# Varying a nanobody against Clostridium RNA polymerase subunit E

Target, DNA-directed RNA polymerase subunit E from Clostridium: MKAQYYYCNQCKRVFEESGECKFCNSKDIKVLKLGTSVNIIGSKTKGKFVKSINENLQLIIIDEAKNKVLKEVKAEKLRKVL

Starting nanobody, numbered sequentially along its chain: QVQLQESGGGLVQPGGSLRLSCSASGSFFEYFNLGWYRQALGKQRELVANINSNGITKYIDSVKGRFTISRDNAKNMVYLQMNSLKPEDTAVYFCNAYIPGEGGYGRGLNYWGQGTQVTVSS

Backbone model:
């Protein structure tokens, strides 16, 4: 629960603390705030960031029955939604 | 972090009414499934009524037609209107807020209030 996450404002990738984006080397880095919308890369799934758990990010997503459920996803699989 | 606080319990005569309120602090209230549970002395806690994040309600048979659960997402409130109260409704009533893990697995969010006593006695 101590991990702080960020996103690169240029490429939208999500990662744990860095002075620059480890994916595109931009220095335009923002804190990933509670409730920020993210997408799971390679899918149409979007979720809202709730908290970190054991090196995963817990997201609220909507399942097939339209229910709100929680999914744990690693930061490297996430991109901030524009 | 969600904190839940119930109010509105008390002593009433059979046939009376009470309205329980539960205020929630914290984020994501509109995404939570909300419920009222009760625990009578010497018994296990049981579901009374549930209202999911889409507004769909569910009641146990013994309270259908007498109790109504509702939610106010703008005020972060869930309510239980209890009419035609009977002695068997006597219990501590607990507010619950939860979001399950996907597919029923993994870590969910699950919060409970401290409870409010409802006593129905002649």
């Amino acid at each position: 629960m101590k991990a702080q996450y960020y996103y690169c404002n240029q490429c939208k990738r999500v990662f744990e603390e860095s002075g620059e984006c480890k994916f595109c080397n931009s220095k335009d880095i923002k804190v990933l705030k509670l409730g920020t919308s993210v997408n799971i890369i390679g899918s149409k799934t979007k979720g809202k960031f709730v908290k970190s758990i054991n090196e995963n990010l817990q997201l609220i997503i909507i399942d097939e029955a339209k229910n709100k459920v929680l999914k744990e996803v690693k930061a490297e699989k996430l991109r901030k939604v524009l | 972090q969600v904190q839940l606080q119930e109010s509105g319990g008390g002593l009433v005569q059979p046939g009376g009414s009470l309205r329980l309120s539960c205020s929630a602090s914290g984020s994501f209230f509109e995404y939570f499934n909300l419920g009222w549970y009760r625990q009578a002395l010497g018994k296990q806690r049981e579901l009374v009524a549930n209202i999911n994040s889409n507004g769909i309600t569910k009641y146990i048979d013994s309270v259908k037609g007498r109790f109504t659960i509702s939610r106010d997402n703008a005020k972060n409130m869930v309510y239980l209107q209890m009419n035609s109260l009977k002695p068997e409704d006597t219990a501590v009533y607990f507010c619950n807020a939860y979001i399950p893990g996907e597919g029923g697995y993994g870590r969910g969010l699950n919060y409970w209030g401290q409870g409010t006593q409802v006593t129905v006695s002649s």

All structures and effects below were computed rather than measured, and real binding may differ.

## 1. Binder positions 101 and 102

The first variant changed glycine 101 to leucine and glutamate 102 to proline in CDR3. Gly101 had only grazed the target's Val69 and Leu70. Glu102 had rested against the target's Ile61 and Val69, paired backbones with Leu70 and formed a salt bridge with Lys71.

The prediction was no gain and no loss, so the starting nanobody remained the working design. Leu101 settled against the target's Leu70, perhaps offsetting losses nearby. Proline, which has no amide hydrogen to donate, kept only the Val69 contact, and the binder's Arg107 let go of the target's Ile53 and Gln58.

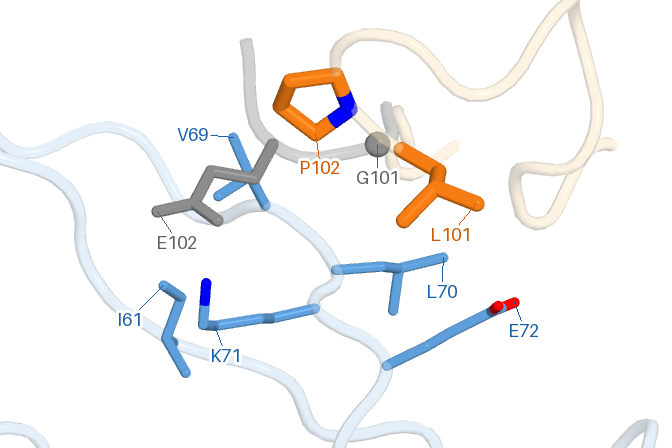
Glycine 101 to leucine and glutamate 102 to proline beside target Val69, Leu70 and Lys71, with old side chains gray, new ones orange and target residues blue. Dashes in these pictures mark polar contacts in a single prediction; a bond that most other predictions lack is treated as absent in the text.

## 2. Binder positions 99 and 101

Next came isoleucine 99 to valine and glycine 101 to proline. Ile99 had lain against the target's Ile60, Val69 and Leu70, while Gly101 skimmed the last two.

The pair was a predicted loss for binding. Valine, one carbon shorter, no longer reached Ile60, and proline added no real contact. A less completely filled hydrophobic patch was a plausible cause.

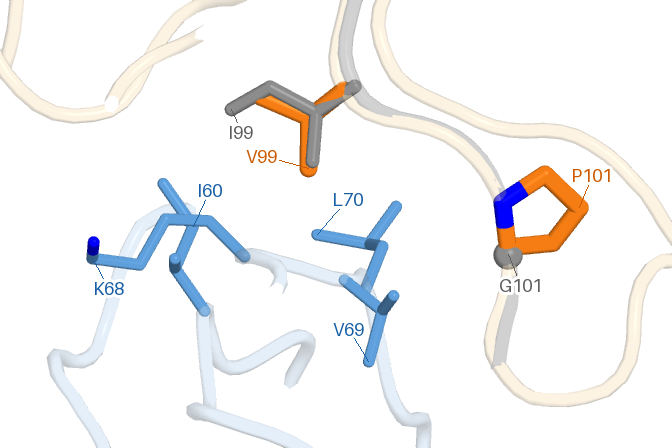
Isoleucine 99 to valine and glycine 101 to proline, near target Ile60, Val69 and Leu70.

## 3. Binder positions 28 and 31

In CDR1, this variant changed phenylalanine 28 to valine and tyrosine 31 to lysine. Phe28 had covered the target's Leu34, Gly35, Val50 and Ile60, and Tyr31 had touched Lys48, Ile60 and Lys68.

Introducing both gave far looser predicted binding, with no reliable placement on the target. Valine probably covered too little surface, and the new lysine may have been repelled by the target's two lysines.

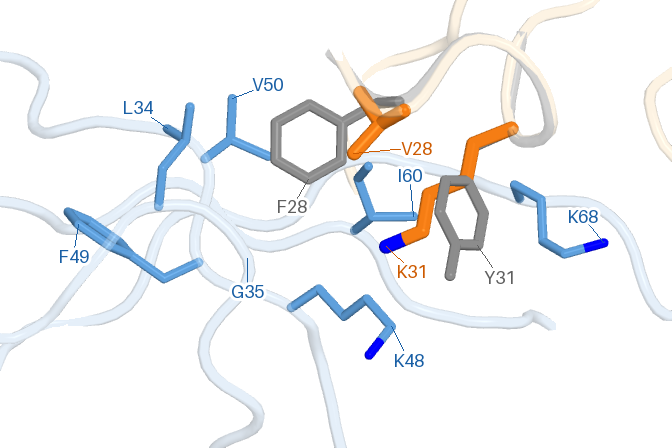
Phenylalanine 28 to valine and tyrosine 31 to lysine, overlaid on the working design's pose near target Val50, Ile60 and Lys68.

## 4. Binder positions 53 and 100

The replacements were serine 53 to threonine in CDR2 and proline 100 to phenylalanine. Ser53 had hydrogen-bonded to the target's Lys68, and Pro100 had paired backbones with Leu70.

In the model, this appeared to compromise binding. Phe100 kept the backbone bond but found no further partner. Thr53 merely touched Lys68, and the binder's Asn54 lost its hydrogen bonds to the target's Lys66 and Lys68. These losses may have outweighed a new salt bridge from binder Arg107 to target Glu72.

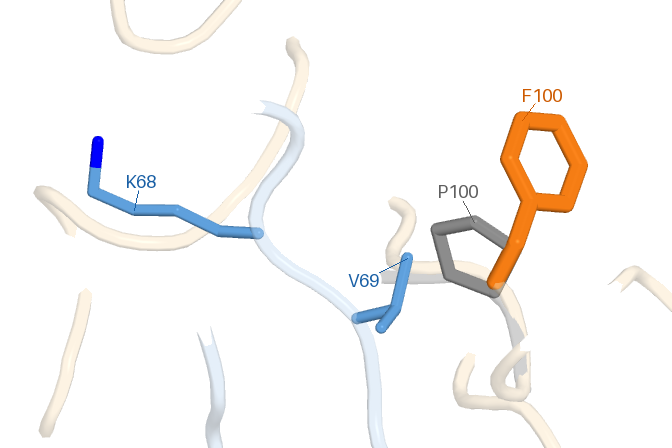
Proline 100 to phenylalanine, near target Lys68 and Val69.

## 5. Binder positions 31 and 109

This variant changed tyrosine 31 to asparagine and leucine 109 to serine. Tyr31 had met the target's Lys48, Ile60 and Lys68, and Leu109 in CDR3 had leaned on Leu70.

Checked in silico, it looked like a major downgrade and yielded no trustworthy complex. Shrinking two side chains to small, neutral polar ones probably removed too much hydrophobic contact.

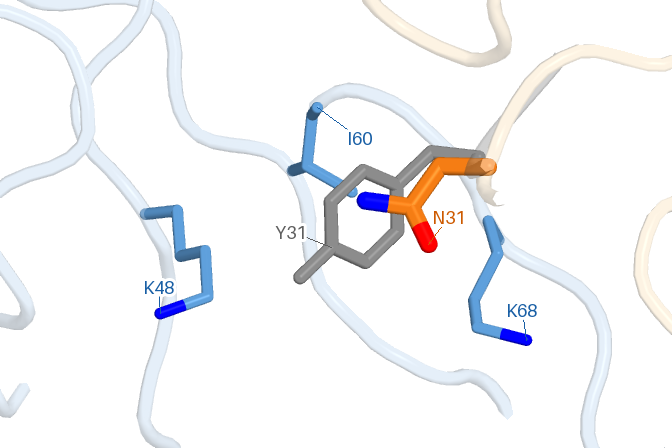
Tyrosine 31 to asparagine, overlaid on the working design's pose beside target Lys48, Ile60 and Lys68.

## 6. Binder positions 99 and 107

Here the replacements were isoleucine 99 to glutamate and arginine 107 to glycine. Ile99 had occupied the target's Ile60, Val69 and Leu70 patch. Arg107 had touched the target's Ile53 and hydrogen-bonded through its backbone to Gln58.

Predicted engagement was severely impaired, and no dependable pose emerged. Burying a charge among hydrophobic residues was likely costly, and glycine may also have loosened the loop.

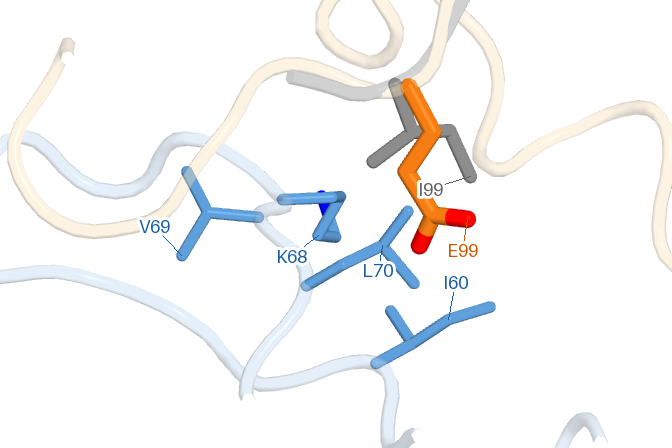
Isoleucine 99 to glutamate, overlaid on the working design's pose near target Ile60, Val69 and Leu70.

## 7. Binder positions 28 and 107

This variant combined phenylalanine 28 to aspartate with arginine 107 to isoleucine. Phe28 had spanned the target's Leu34, Gly35, Val50 and Ile60, while Arg107 reached Ile53 and Gln58.

It was dropped, being predicted to bind much worse. Its position on the target was uncertain, but a short, charged aspartate seemed a poor match for the nonpolar surface under the ring.

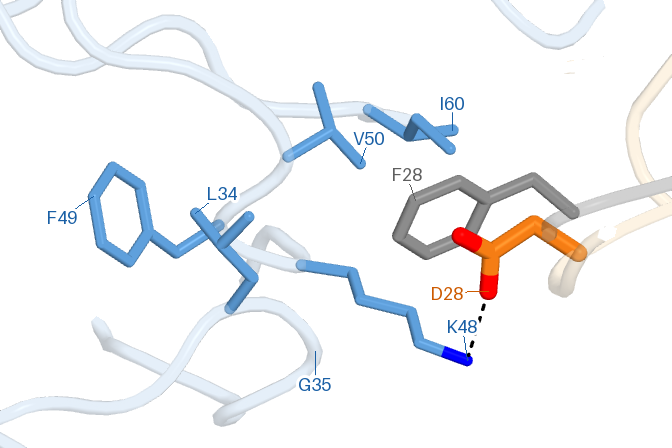
Phenylalanine 28 to aspartate, near target Leu34, Val50 and Ile60.

## 8. Binder positions 28 and 107

The same sites took phenylalanine 28 to glutamine and arginine 107 to serine. The old residues had contacted the target's surface around Val50 and Ile60, and its Ile53 and Gln58, respectively.

The computed result was a large loss for binding, again without a credible pose. An uncharged polar residue at 28 apparently served no better, although the change at 107 clouded that reading.

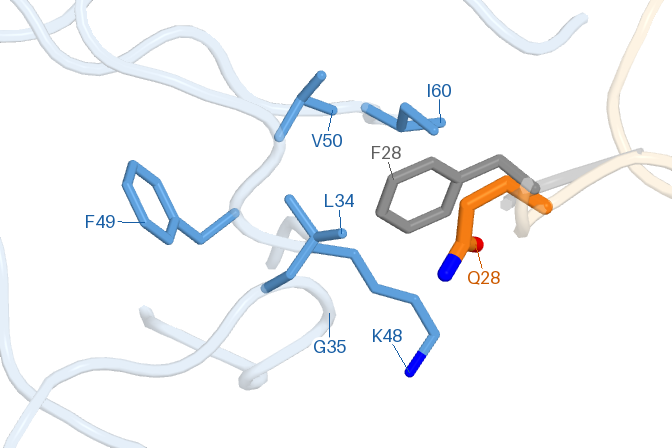
Phenylalanine 28 to glutamine, overlaid on the working design's pose near target Leu34, Val50 and Ile60.

## 9. Binder positions 31 and 101

Next were tyrosine 31 to glutamine and glycine 101 to tryptophan. Tyr31 had sat against the target's Lys48, Ile60 and Lys68, and Gly101 had brushed Val69 and Leu70.

Predicted binding held steady, and the working design stayed. Gln31 still touched Ile60 and Lys68 and hydrogen-bonded to the latter, while Trp101 spread over the target's Gln58, Leu70 and Glu72. These gains perhaps balanced lost contacts at binder Asn54, Glu102 and Arg107. Position 31 evidently did not always need a ring, and 101 had room for bulk.

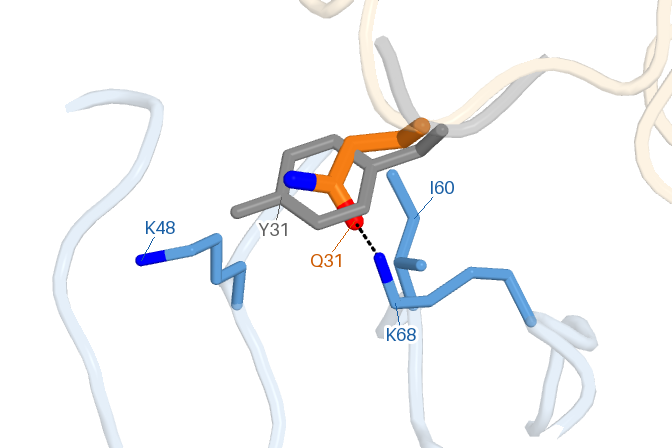
Tyrosine 31 to glutamine, beside target Lys48, Ile60 and Lys68.

## 10. Binder positions 54 and 99

This variant changed asparagine 54 to tyrosine and isoleucine 99 to glutamine. Asn54 had hydrogen-bonded to the target's Lys68 and the backbone of Lys66. Ile99 had nestled against Ile60, Val69 and Leu70.

In the prediction, the pair appeared to compromise binding badly, leaving no convincing complex. A polar side chain at 99 probably suited that greasy patch poorly, and tyrosine may have disrupted the CDR2 hydrogen bonds.

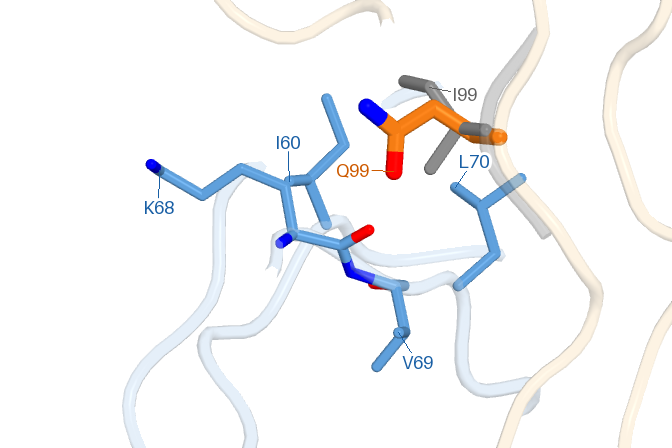
Isoleucine 99 to glutamine, overlaid on the working design's pose near target Ile60, Val69 and Leu70.

## 11. Binder positions 28 and 107

The replacements were phenylalanine 28 to tyrosine and arginine 107 to lysine. Phe28 had contacted the target's Leu34, Gly35, Val50 and Ile60, and Arg107 had met Ile53 and Gln58.

Computationally, this looked like a steep downgrade. Tyr28 lost Leu34 but kept the rest and hydrogen-bonded to the Gly35 backbone. Lys107 held Gln58 but lost Ile53. Such modest shifts did not explain the size of the drop.

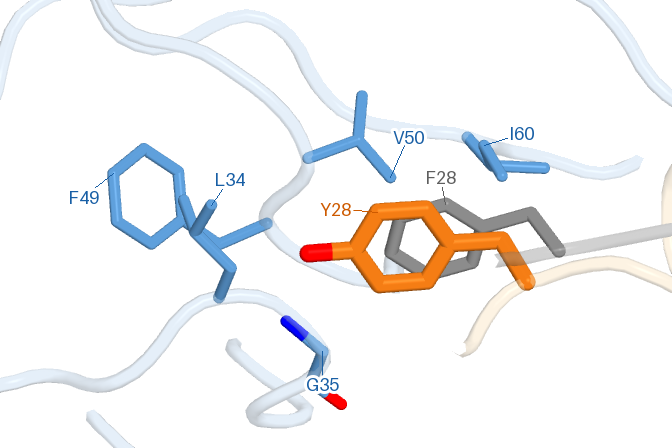
Phenylalanine 28 to tyrosine, near target Leu34, Gly35, Val50 and Ile60.

## 12. Binder positions 53 and 102

This variant carried serine 53 to asparagine and glutamate 102 to tyrosine. Ser53 had bonded to the target's Lys68, and Glu102 had engaged Ile61, Val69, Leu70 and Lys71.

Engagement was predicted to be impaired. Tyr102 gave up the salt bridge but reached further, touching the target's Asp63 and hydrogen-bonding to Glu64. Asn53 only rested on Lys68, and the binder's Asn54 again lost both hydrogen bonds, suggesting that larger residues at 53 unsettled CDR2.

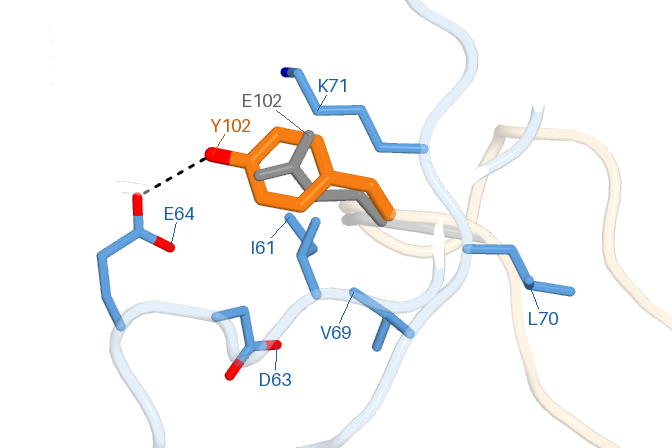
Glutamate 102 to tyrosine, near target Ile61, Asp63, Glu64 and Lys71.

## 13. Binder positions 31 and 102

Here the replacements were tyrosine 31 to aspartate and glutamate 102 to serine. Tyr31 had lain against the target's Lys48, Ile60 and Lys68. Glu102 had touched Ile61 and Val69 and bonded to Leu70 and Lys71.

This variant was a keeper, predicted to bind better, and became the working design. Asp31 formed salt bridges with both Lys48 and Lys68 while still touching Ile60, and the binder's Glu30 also paired with Lys48. Ser102 kept the Leu70 backbone bond. Matching charges probably outweighed the loss of the Lys71 salt bridge and of binder Asn54's bond to Lys68, though the two replacements were tested together.

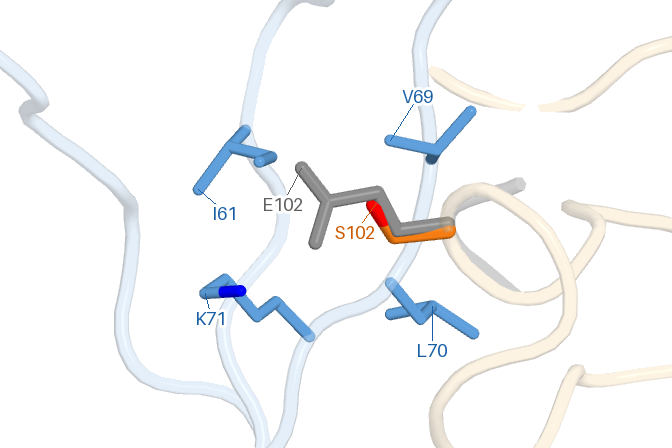
Glutamate 102 to serine, near target Val69, Leu70 and Lys71.

## 14. Binder positions 101 and 102

The next variant changed glycine 101 to leucine and serine 102 to proline. Gly101 had hardly met the target, while Ser102 touched its Val69 and Lys71 and paired backbones with Leu70.

The pair was a predicted gain for binding and was carried forward. Leu101 lay against the target's Leu70 and Glu72. Pro102 touched only Val69, and binder Arg107 left the target's Ile53 and Gln58. Added packing and a stiffer loop may have compensated.

The first variant, which had merely matched the start, differed from this one only in having Tyr31. That comparison pointed to a real contribution from Asp31 in the predictions.

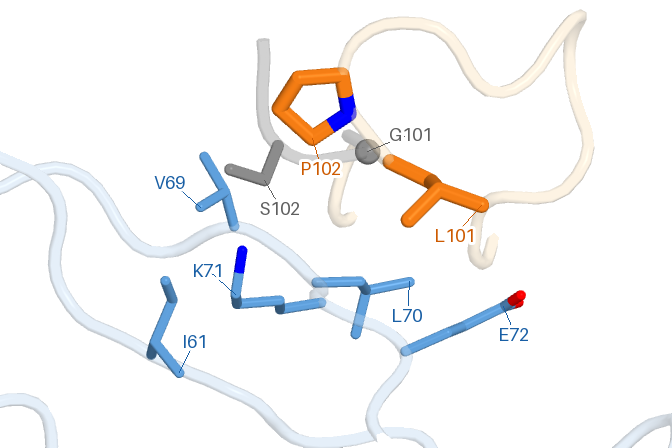
Glycine 101 to leucine and serine 102 to proline, near target Val69, Leu70 and Glu72.

## 15. Binder positions 100 and 102

This variant changed proline 100 to isoleucine and proline 102 to leucine. Pro100 had paired backbones with the target's Leu70, and Pro102 had touched Val69.

Introducing them gave looser predicted binding. Ile100 gained contact with Val69, which Leu102 lost, and both formed backbone bonds with Leu70. The contacts offered no clear explanation, but removing two prolines may have made the loop costlier to hold in shape.

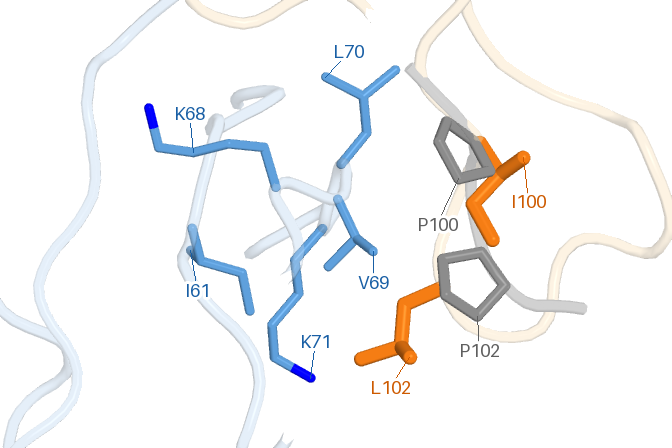
Proline 100 to isoleucine and proline 102 to leucine, near target Val69 and Leu70.

## 16. Binder positions 28 and 30

The replacements were phenylalanine 28 to isoleucine and glutamate 30 to glutamine. In the working design, Phe28 had touched the target's Leu34, Gly35, Lys48, Val50 and Ile60, and Glu30 had formed a salt bridge with Lys48.

As modelled, this appeared to weaken binding. Ile28 reached only Leu34 and Ile60, and neutral Gln30 just skimmed Lys48 and Lys68. Both the smaller footprint and the missing charge could have contributed.

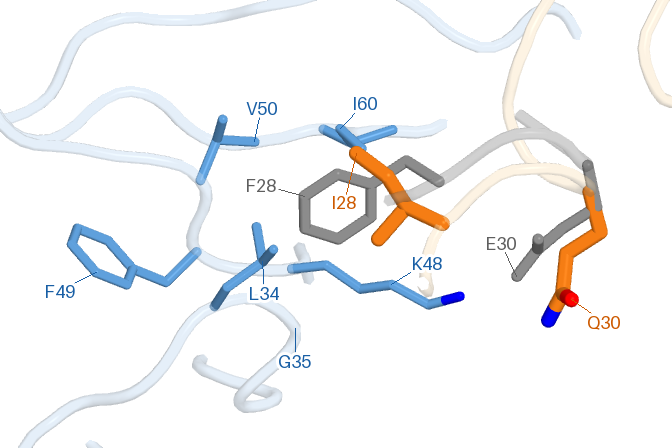
Phenylalanine 28 to isoleucine and glutamate 30 to glutamine, near target Leu34, Lys48 and Ile60.

## 17. Binder positions 102 and 109

Next came proline 102 to phenylalanine and leucine 109 to tyrosine. Pro102 had rested on the target's Val69, and Leu109 on Leu70.

The in silico check suggested a downgrade. Phe102 added contacts with the target's Ile61 and Lys71 and a backbone bond with Leu70, while Tyr109 hydrogen-bonded to Gln58. However, binder Phe28 came away from target Ile60, and binder Leu101 from target Glu72. The bulky rings may have shifted the overall fit.

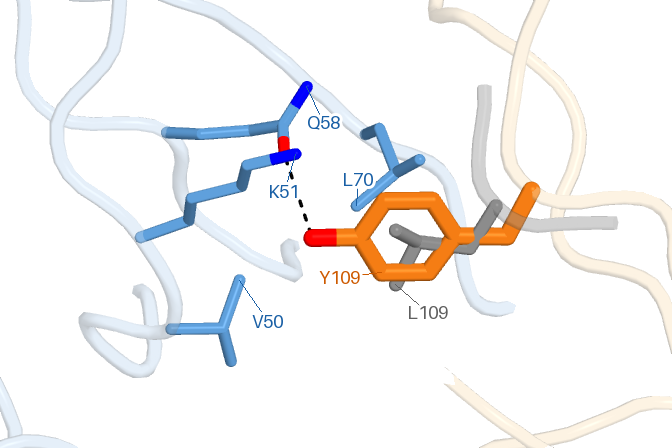
Leucine 109 to tyrosine, near target Gln58 and Leu70.

## 18. Binder positions 30 and 33

This variant changed glutamate 30 to aspartate and asparagine 33 to aspartate in CDR1. Glu30 had paired with the target's Lys48, and Asn33 had only grazed Lys68.

Engagement was expected to be impaired. Neither aspartate held a stable contact with the target. The shorter side chain at 30 probably fell short of Lys48, so extra negative charge seemed of little use without the reach to pair it.

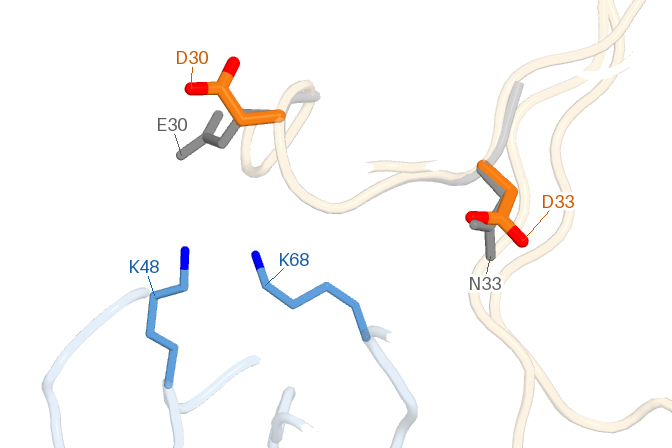
Glutamate 30 to aspartate and asparagine 33 to aspartate, near target Lys48 and Lys68.

## What the target wants from a binder

The best design was variant 14, which had a confidently modelled interface and was predicted to bind better than the start. It carried tyrosine 31 to aspartate, glycine 101 to leucine and glutamate 102 to proline.

Final sequence: QVQLQESGGGLVQPGGSLRLSCSASGSFFEDFNLGWYRQALGKQRELVANINSNGITKYIDSVKGRFTISRDNAKNMVYLQMNSLKPEDTAVYFCNAYIPLPGGYGRGLNYWGQGTQVTVSS

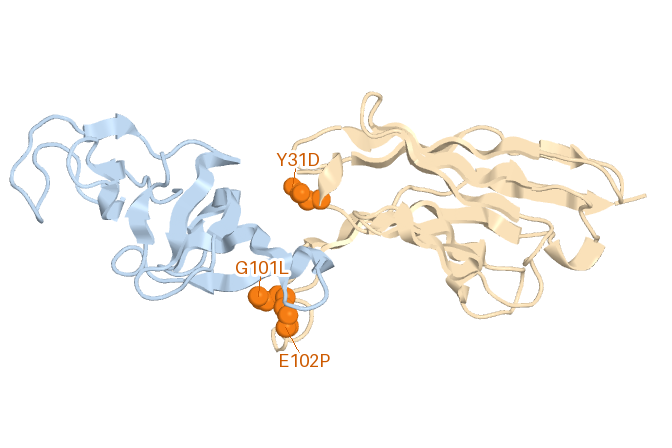
The whole final complex, with the target pale blue, the binder pale orange and the side chains that differ from the start as orange spheres.

The predictions favored two hydrophobic anchors on the target's strands: binder Phe28 over Leu34, Gly35, Val50 and Ile60, and binder Ile99 against Ile60, Val69 and Leu70. Beside these, they favored acidic side chains, Glu30 and Asp31, placed to reach the target's Lys48 and Lys68.

In CDR3, they favored leucines at 101 and 109 against the target's Leu70, with prolines at 100 and 102, the first pairing backbones with that same target residue. The binder also retained Arg107, which ended in a salt bridge with target Glu72, and the small Ser53 next to Asn54, which bonded to the backbone of target Lys66.

The predictions argued against smaller or more polar residues at either anchor, lysine at 31, a shorter or neutral residue at 30, larger residues at 53 and aromatic rings at 100 or 102. Because replacements came in pairs, these individual preferences remained inferences. Extra contacts alone did not ensure better predicted binding, and several variants that made them lost others elsewhere.